User: The target is antibiotic biosynthesis monooxygenase from Actinomycetes: MEGPAGPRRPPVLHHHPGLNMIGRLMTMTAHPGKGGALAAVLLRVADRLHSFPGCEIYLISQDTADPDTVHVTEVWQDEASAQAALAAPSRADGPSPAEVLALLSSPPHRTDLTVLGGVGLPTADGQP

The starting nanobody, numbered sequentially rather than by an antibody scheme, is: QVQLVESGGGLVQAGGSLRLSCAASGLTLSNYDLGWFRQAPGKEREFVAAIKRDGSTEYADSVKGRFTISRDNSKNTQYLQMNSLKPEDTAVYYCAAYRLSLFSLYDLEVYWGQGTQVTVSS

Modelled complex:
Amino acid sequence: MEGPAGPRRPPVLHHHPGLNMIGRLMTMTAHPGKGGALAAVLLRVADRLHSFPGCEIYLISQDTADPDTVHVTEVWQDEASAQAALAAPSRADGPSPAEVLALLSSPPHRTDLTVLGGVGLPTADGQP
Amino acid sequence: QVQLVESGGGLVQAGGSLRLSCAASGLTLSNYDLGWFRQAPGKEREFVAAIKRDGSTEYADSVKGRFTISRDNSKNTQYLQMNSLKPEDTAVYYCAAYRLSLFSLYDLEVYWGQGTQVTVSS
């Protein structure tokens, strides 16, 4: 439950903007020679996220040192948005989790991140 | 503590049938998507069949019409009925229970069984 003014209570004007955003790094390793197929599947997932509320970044990158390793960088507006995404995808008309799981040679690695800011992100103090 | 145990593998002649079972302990299967995967000698592990939490099913083209995946949540068990078996179906079969959200990759859990050998003789 939000306090009396919660996150919307006006701060003093010199106060630095708060940071609510959730970051994730996923490292996914495909079977030998299957990195391109894995990247293609994940790009189809990314295409479906352009209208998903609270998804700020969903970036698919192939590791230059190992083409069978694909990295997914995620930034979500808040924990609630990330949790809503978890609940949504099992009924989607996109790639299935089984399809991705079949391409992987090992379990994905996840690193949870606190987003501190950067270039290419929405401003933390978007006008109310 | 989580354990998936396959049973029902063995040797069968081409055209025959086998039913694989995968019993779970330490987790409640109704909370997971379930699947079967197989690995033949010298080949990569490949998808065979899946049944999602909403009951929908998915099959690899090579087994469609011959294999049927099912789940019995009251017994915490999943099954793979394999009919019209071919020598190409020879492999170690693995059951899996997983929750993988492709949108956020937020709650990734994958549990594998130990594998059961299926051998189809010509």

Model: All structures here, and all verdicts on whether a mutation strengthens, weakens or preserves binding, are computed rather than measured.

User: What happens with Tyr98 to Leu, in the binder's CDR3 loop?

Model: Predicted affinity is about the same, so the starting design remains the parent, the best design so far. Leucine keeps tyrosine's contacts with target Pro97 and Leu101. The pose shifts, and gains elsewhere, including a hydrogen bond to target Ser90, may offset losses such as one to target Glu79.

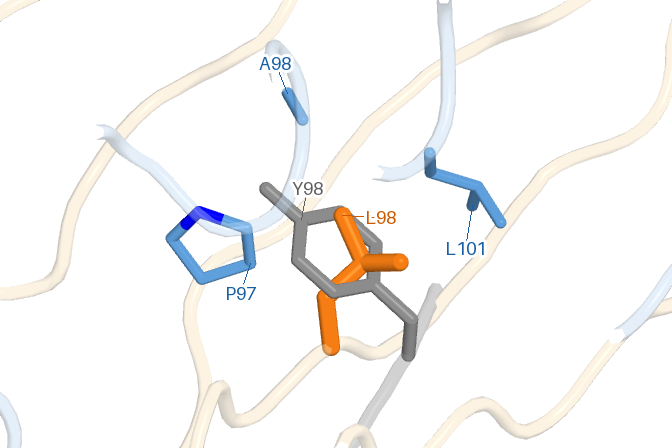
Tyr98 to Leu, with the old side chain gray, the new one orange, and target Pro97, Ala98 and Leu101 blue. Each close-up shows one of several predicted models, with close polar atoms joined by dashes; a bond that most other predictions lack is treated as absent in the text.

User: And Val110 to Leu, further along CDR3?

Model: The calculation has no real preference, and valine stays. Either hydrophobic side chain rests against target Leu101.

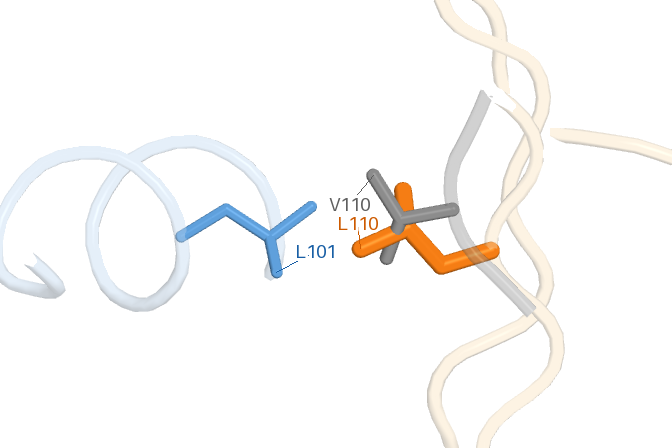
Val110 to Leu beside target Leu101.

User: What about Tyr98 to Phe with Ser104 to Asn?

Model: Predicted affinity holds level, so neither is kept. Phe98 adds target Ala98 to tyrosine's contacts, while Asn104 loses serine's contact with target Trp76 and only grazes its surroundings.

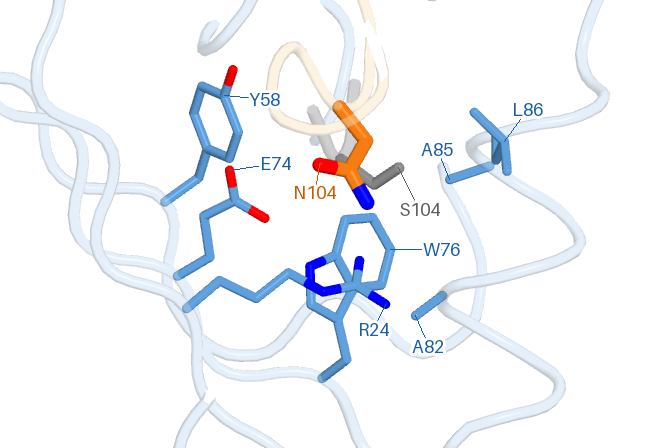
Ser104 to Asn near target Arg24, Glu74 and Trp76.

User: Suppose Leu100 to Met, Leu105 to Lys and Val110 to Leu come together?

Model: They are expected to reduce affinity and are dropped. No reliable pose emerges. In the parent, Leu100 touches target Pro97 and Val100, and Leu105 touches target Met26 and Val72. A charge at that second nonpolar patch could be costly, but this step does not isolate it.

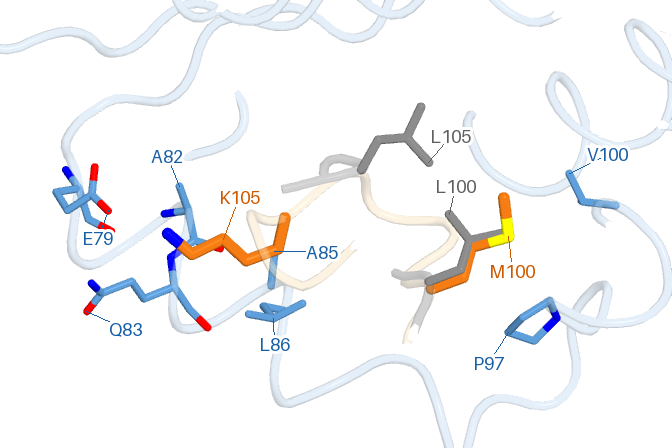
Leu105 to Lys and Leu100 to Met, laid onto the parent's pose, with target Glu79, Leu86, Pro97 and Val100.

User: How do Phe103 to Ser, Leu108 to Ile and Val110 to Asp fare?

Model: Predicted affinity falls, and the parent stands. The variant's placement is uncertain. Polar replacements may sacrifice the packing of binder Phe103 against target Val45 and Leu49, and of binder Val110 against target Leu101.

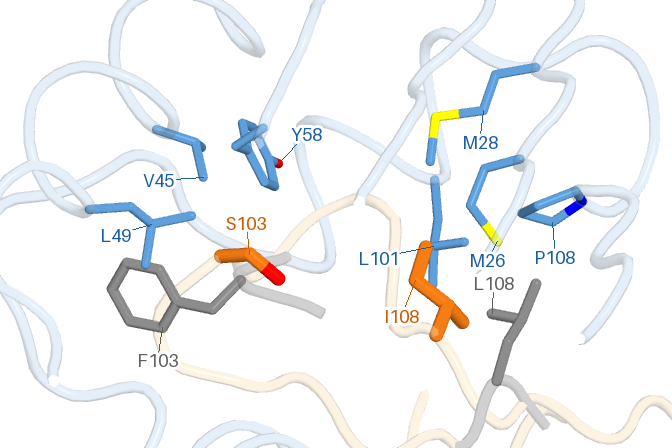
Phe103 to Ser and Leu108 to Ile with target Met26, Val45, Leu49 and Pro108.

User: What does Leu102 to Tyr do alone?

Model: It is predicted to destabilize the complex, so leucine stays. Leucine nestles among target Val45, Pro95 and Val100, with a backbone hydrogen bond to target Tyr58. A larger, hydroxyl-bearing ring may not fit, though there is no dependable pose to confirm this.

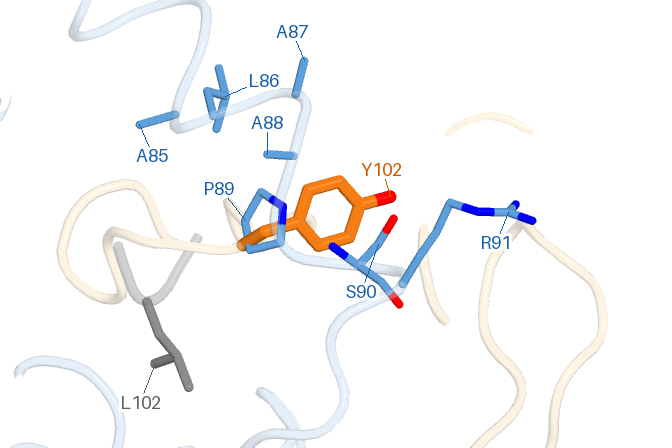
Leu102 to Tyr, laid onto the parent's pose, with target Ala85 through Arg91.

User: And Tyr98 to His with Leu105 to Ile?

Model: The pair is disfavored by the calculation and discarded, with no trustworthy structure. Histidine may be too polar for target Pro97 and Leu101, or isoleucine's branching may fit poorly against target Met26 and Val72.

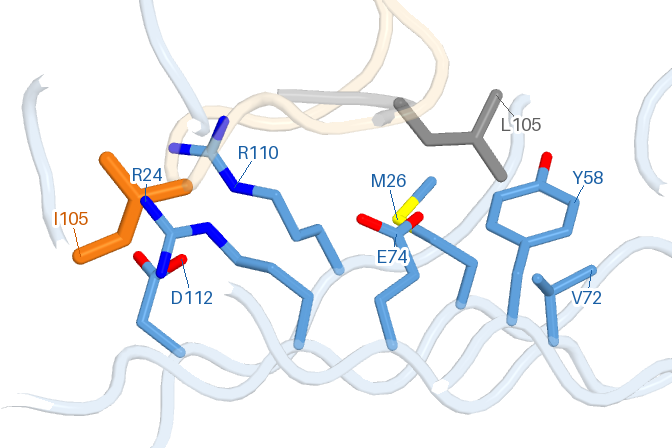
Leu105 to Ile, laid onto the parent's pose, with target Met26, Val72 and Glu74.

User: What comes of Asp107 to Glu?

Model: Predicted affinity rises, making this the new parent. Aspartate touches target Leu86, whereas the longer glutamate only brushes target Arg110, which explains little. The benefit may be indirect: binder Ser104 gains a hydrogen bond to target Arg24, and the binder's framework Phe37 reaches target Ala98.

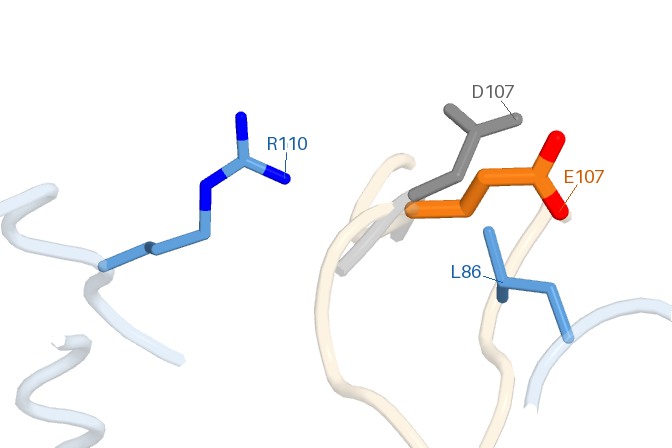
Asp107 to Glu with target Leu86 and Arg110.

User: What about Phe103 to Met with Leu108 to Trp?

Model: They are expected to enhance affinity greatly, and both join the parent. Where binder Leu108 touches only target Pro108, tryptophan also covers target Met26, Met28 and Leu104. Met103 keeps target Arg48 and Leu49, trading Val45, Ala85 and Ala88 for Phe52. The broad indole plausibly fills a hydrophobic patch better, though the two contributions cannot be separated.

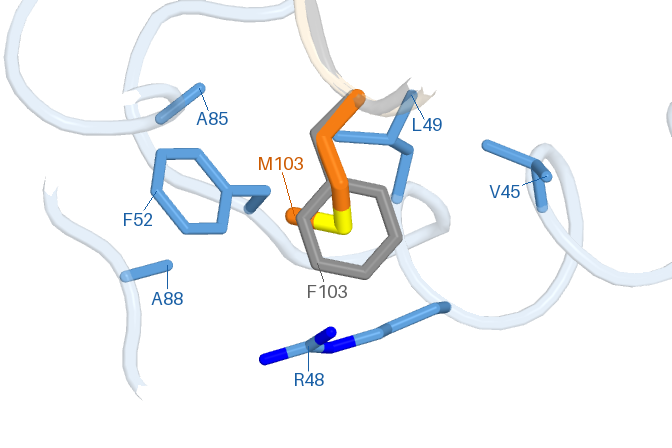
Phe103 to Met among target Val45, Arg48, Leu49 and Phe52.

User: How about Leu102 to Met and Leu105 to Arg?

Model: Predicted affinity falls sharply, so both leucines stay. The variant cannot be placed with confidence. The parent's Leu102 lies against target Val45, Pro95 and Val100, while its Leu105 contacts target Met26 and Val72 and makes backbone hydrogen bonds to target Glu74 and Arg110. A changed shape and a bulky charge may disrupt these anchors.

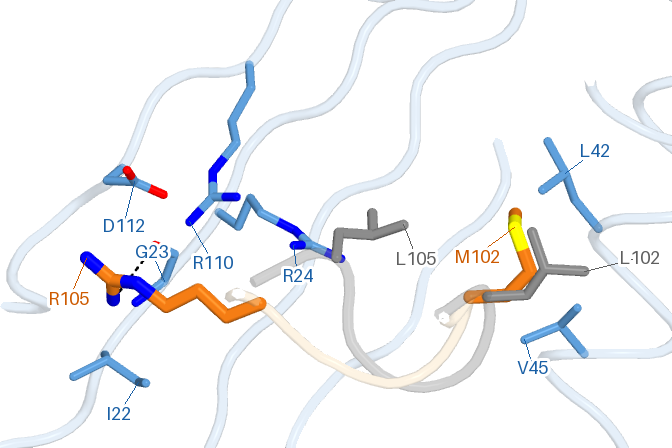
Leu105 to Arg and Leu102 to Met with target Arg24, Val45 and Arg110.

User: And Tyr106 to Lys?

Model: Predicted affinity barely moves, and the parent is unchanged. Lysine preserves the packing against target Arg24 and the backbone hydrogen bond to target Arg110, adding a salt bridge to target Glu79. The cost of stripping water from the charges may cancel their attraction.

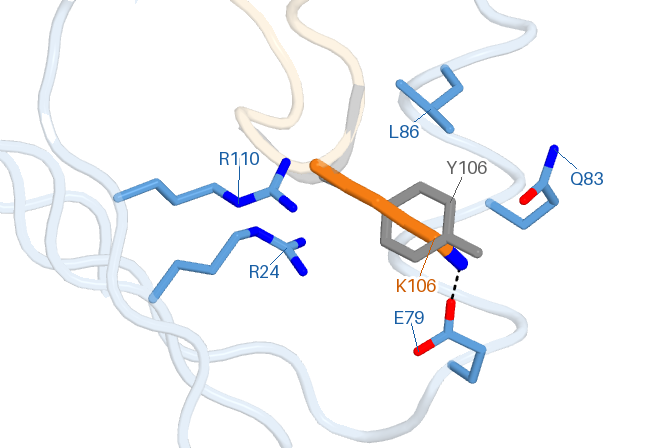
Tyr106 to Lys near target Arg24, Glu79 and Arg110.

User: What if Tyr106 to Lys accompanies Tyr98 to Trp and Leu100 to Ile?

Model: This step is predicted to stabilize the complex, and all three are carried forward. Trp98 keeps target Leu101 and exchanges Pro97 for Ala98, Ile100 retains target Pro97 and Leu101, and Lys106 again pairs with target Glu79. The binder's framework Arg45 gains a hydrogen bond to the backbone of target Leu104. Since lysine alone is neutral, the gain probably involves position 98 or 100.

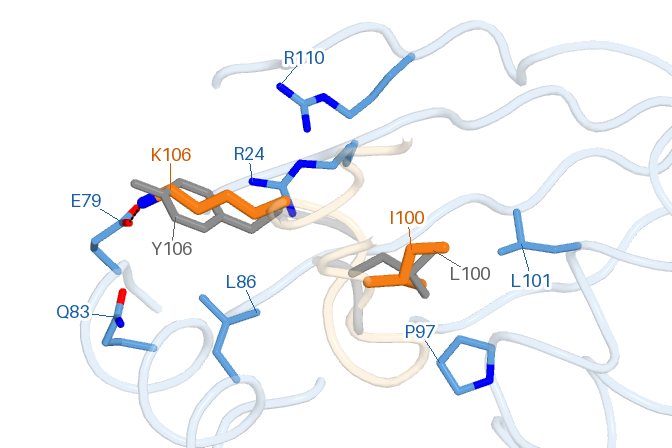
Tyr106 to Lys and Leu100 to Ile with target Arg24, Glu79, Pro97 and Leu101.

User: What does Ser101 to Ala do?

Model: It is neutral in the calculation, so serine stays. Serine skims target Ala85 and Leu86, and alanine sits more fully against that leucine without evident benefit.

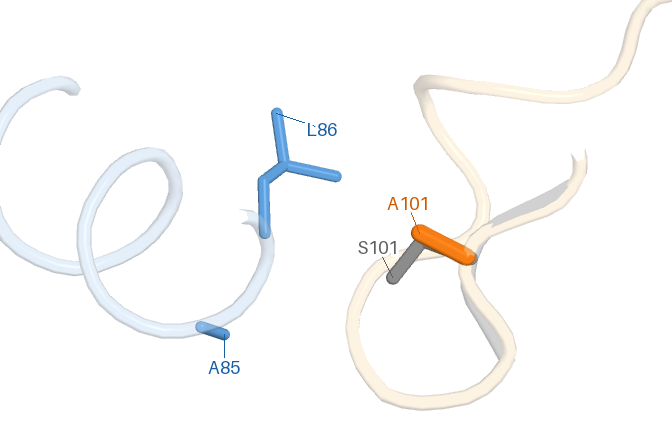
Ser101 to Ala beside target Ala85 and Leu86.

User: And Ile100 to Phe with Ser104 to Gly?

Model: The calculation strongly disfavors them, and neither is kept. Phe100 still meets target Pro97 and Leu101, while Gly104 swaps contact with target Leu86 for a backbone hydrogen bond to target Arg24. Binder Leu102 loses target Ser96 and Pro97, and binder Leu105 loses target Val72, suggesting that added bulk or flexibility unseats the loop.

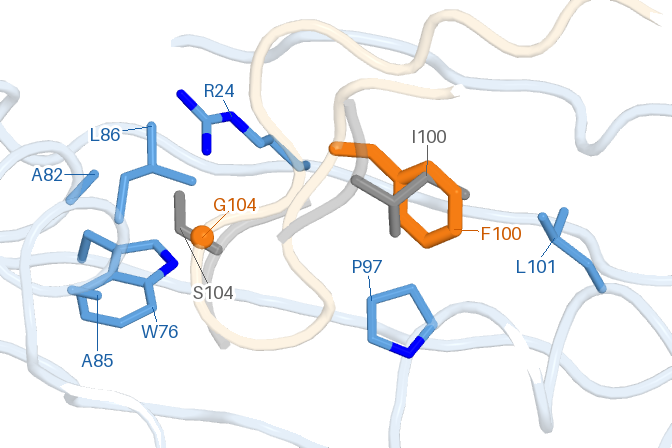
Ser104 to Gly and Ile100 to Phe with target Arg24, Leu86, Pro97 and Leu101.

User: How does Trp98 to Met fare?

Model: It is expected to reduce affinity, so tryptophan stays. Both touch target Ala98 and Leu101, but despite some new contacts elsewhere, binder Arg45 loses its hydrogen bond to target Leu104, and binder Leu102 loses target Ser96. The rigid ring may help position the surrounding interface.

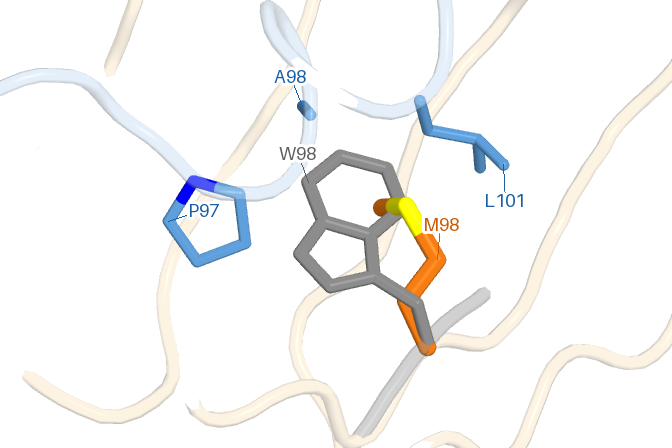
Trp98 to Met near target Pro97, Ala98 and Leu101.

User: What about Met103 to Phe, Lys106 to Tyr and Trp108 to Leu?

Model: These reversions are predicted to destabilize the complex greatly and are dropped. Phe103 leaves target Leu49 and Phe52 for Arg48, Ala88 and Arg91. Tyr106 lacks the bonds to target Glu79 and Arg110, and Leu108 misses target Leu104. This fits the earlier gain from changing binder positions 103 and 108 together.

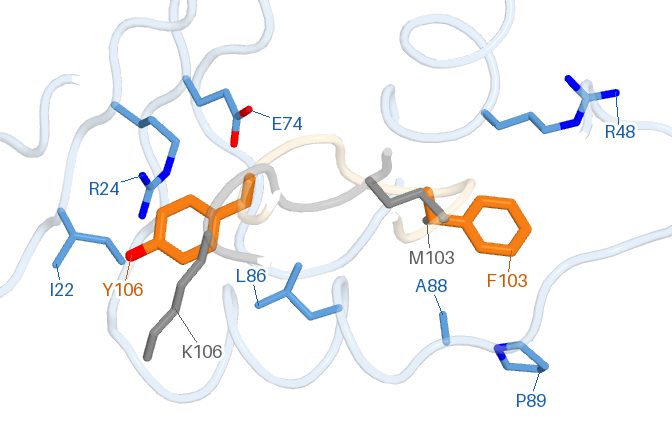
Lys106 to Tyr and Met103 to Phe with target Arg24, Arg48, Leu86 and Ala88.

User: And Lys106 to Gln?

Model: Affinity is expected to stay similar, and lysine remains. A hydrogen bond to target Gln83 replaces the salt bridge to target Glu79, suggesting that the bridge is dispensable.

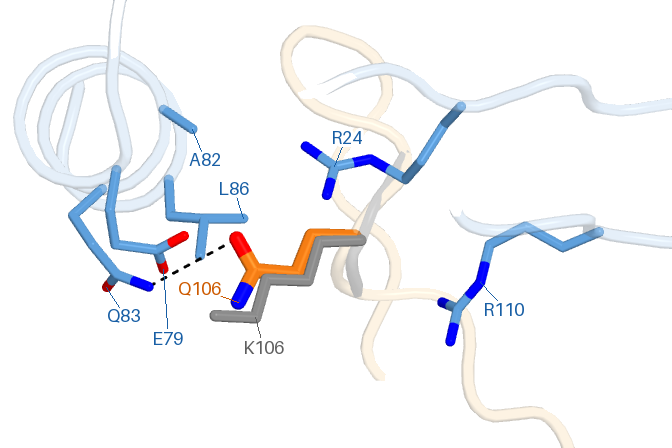
Lys106 to Gln near target Arg24, Glu79 and Gln83.

User: What happens with Leu29 to Val in CDR1, Met103 to Leu and Lys106 to Glu?

Model: Predicted affinity is essentially unchanged, so the parent stands. Binder position 29 has no consistent target contact either way. Leu103 keeps target Leu49 and trades Phe52 for Arg48. Glu106 sits near the like charge of target Glu79, perhaps compensated by a hydrogen bond to target Gln83, and retains the backbone bond to target Arg110.

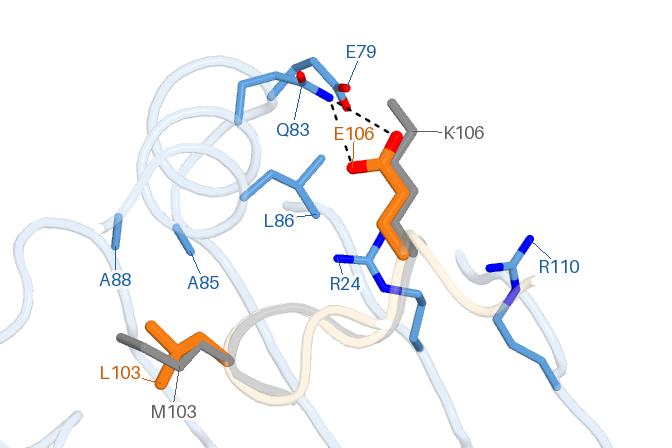
Met103 to Leu and Lys106 to Glu with target Arg24, Glu79, Gln83 and Arg110.

User: Which design is best overall?

Model: The one carrying Tyr98 to Trp, Leu100 to Ile, Phe103 to Met, Tyr106 to Lys, Asp107 to Glu and Leu108 to Trp. The calculation favors it far above the start and models its interface confidently. Its sequence is: QVQLVESGGGLVQAGGSLRLSCAASGLTLSNYDLGWFRQAPGKEREFVAAIKRDGSTEYADSVKGRFTISRDNSKNTQYLQMNSLKPEDTAVYYCAAWRISLMSLKEWEVYWGQGTQVTVSS

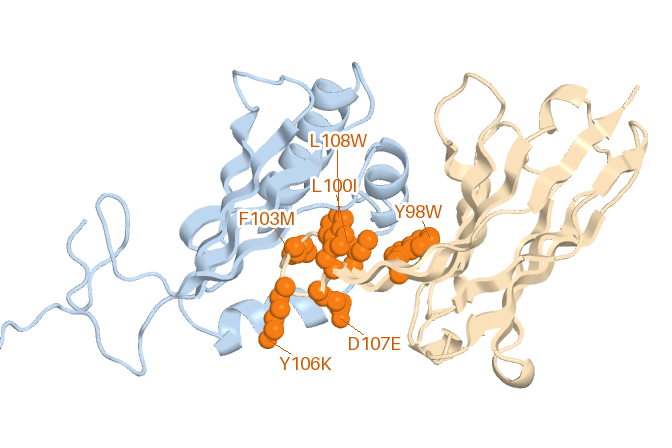
The whole final complex, with the target pale blue, the binder pale orange and the mutated side chains as orange spheres.

User: What does this target want from a binder?

Model: The predictions favor a largely hydrophobic CDR3, supported by framework Phe37, Arg45 and Phe47. Binder Trp98, with aliphatic residues at 100 and 110, covers the area around target Leu101. Leucines suit binder positions 102, by target Val45 and Val100, and 105, by target Met26 and Val72. Flexible, nonpolar Met103 against target Leu49 and Phe52 is favored together with broad Trp108 against target Met26, Met28 and Leu104.

Glutamate is preferred to aspartate at binder position 107. Position 106 tolerates varied side chains, apparently because its backbone supplies the hydrogen bond to target Arg110.

The predictions argue against tyrosine at binder position 102 and methionine in place of Trp98. On evidence from combined mutations only, they also discourage replacing Leu105, putting polar residues at 103 and 110, and pairing Phe100 with Gly104.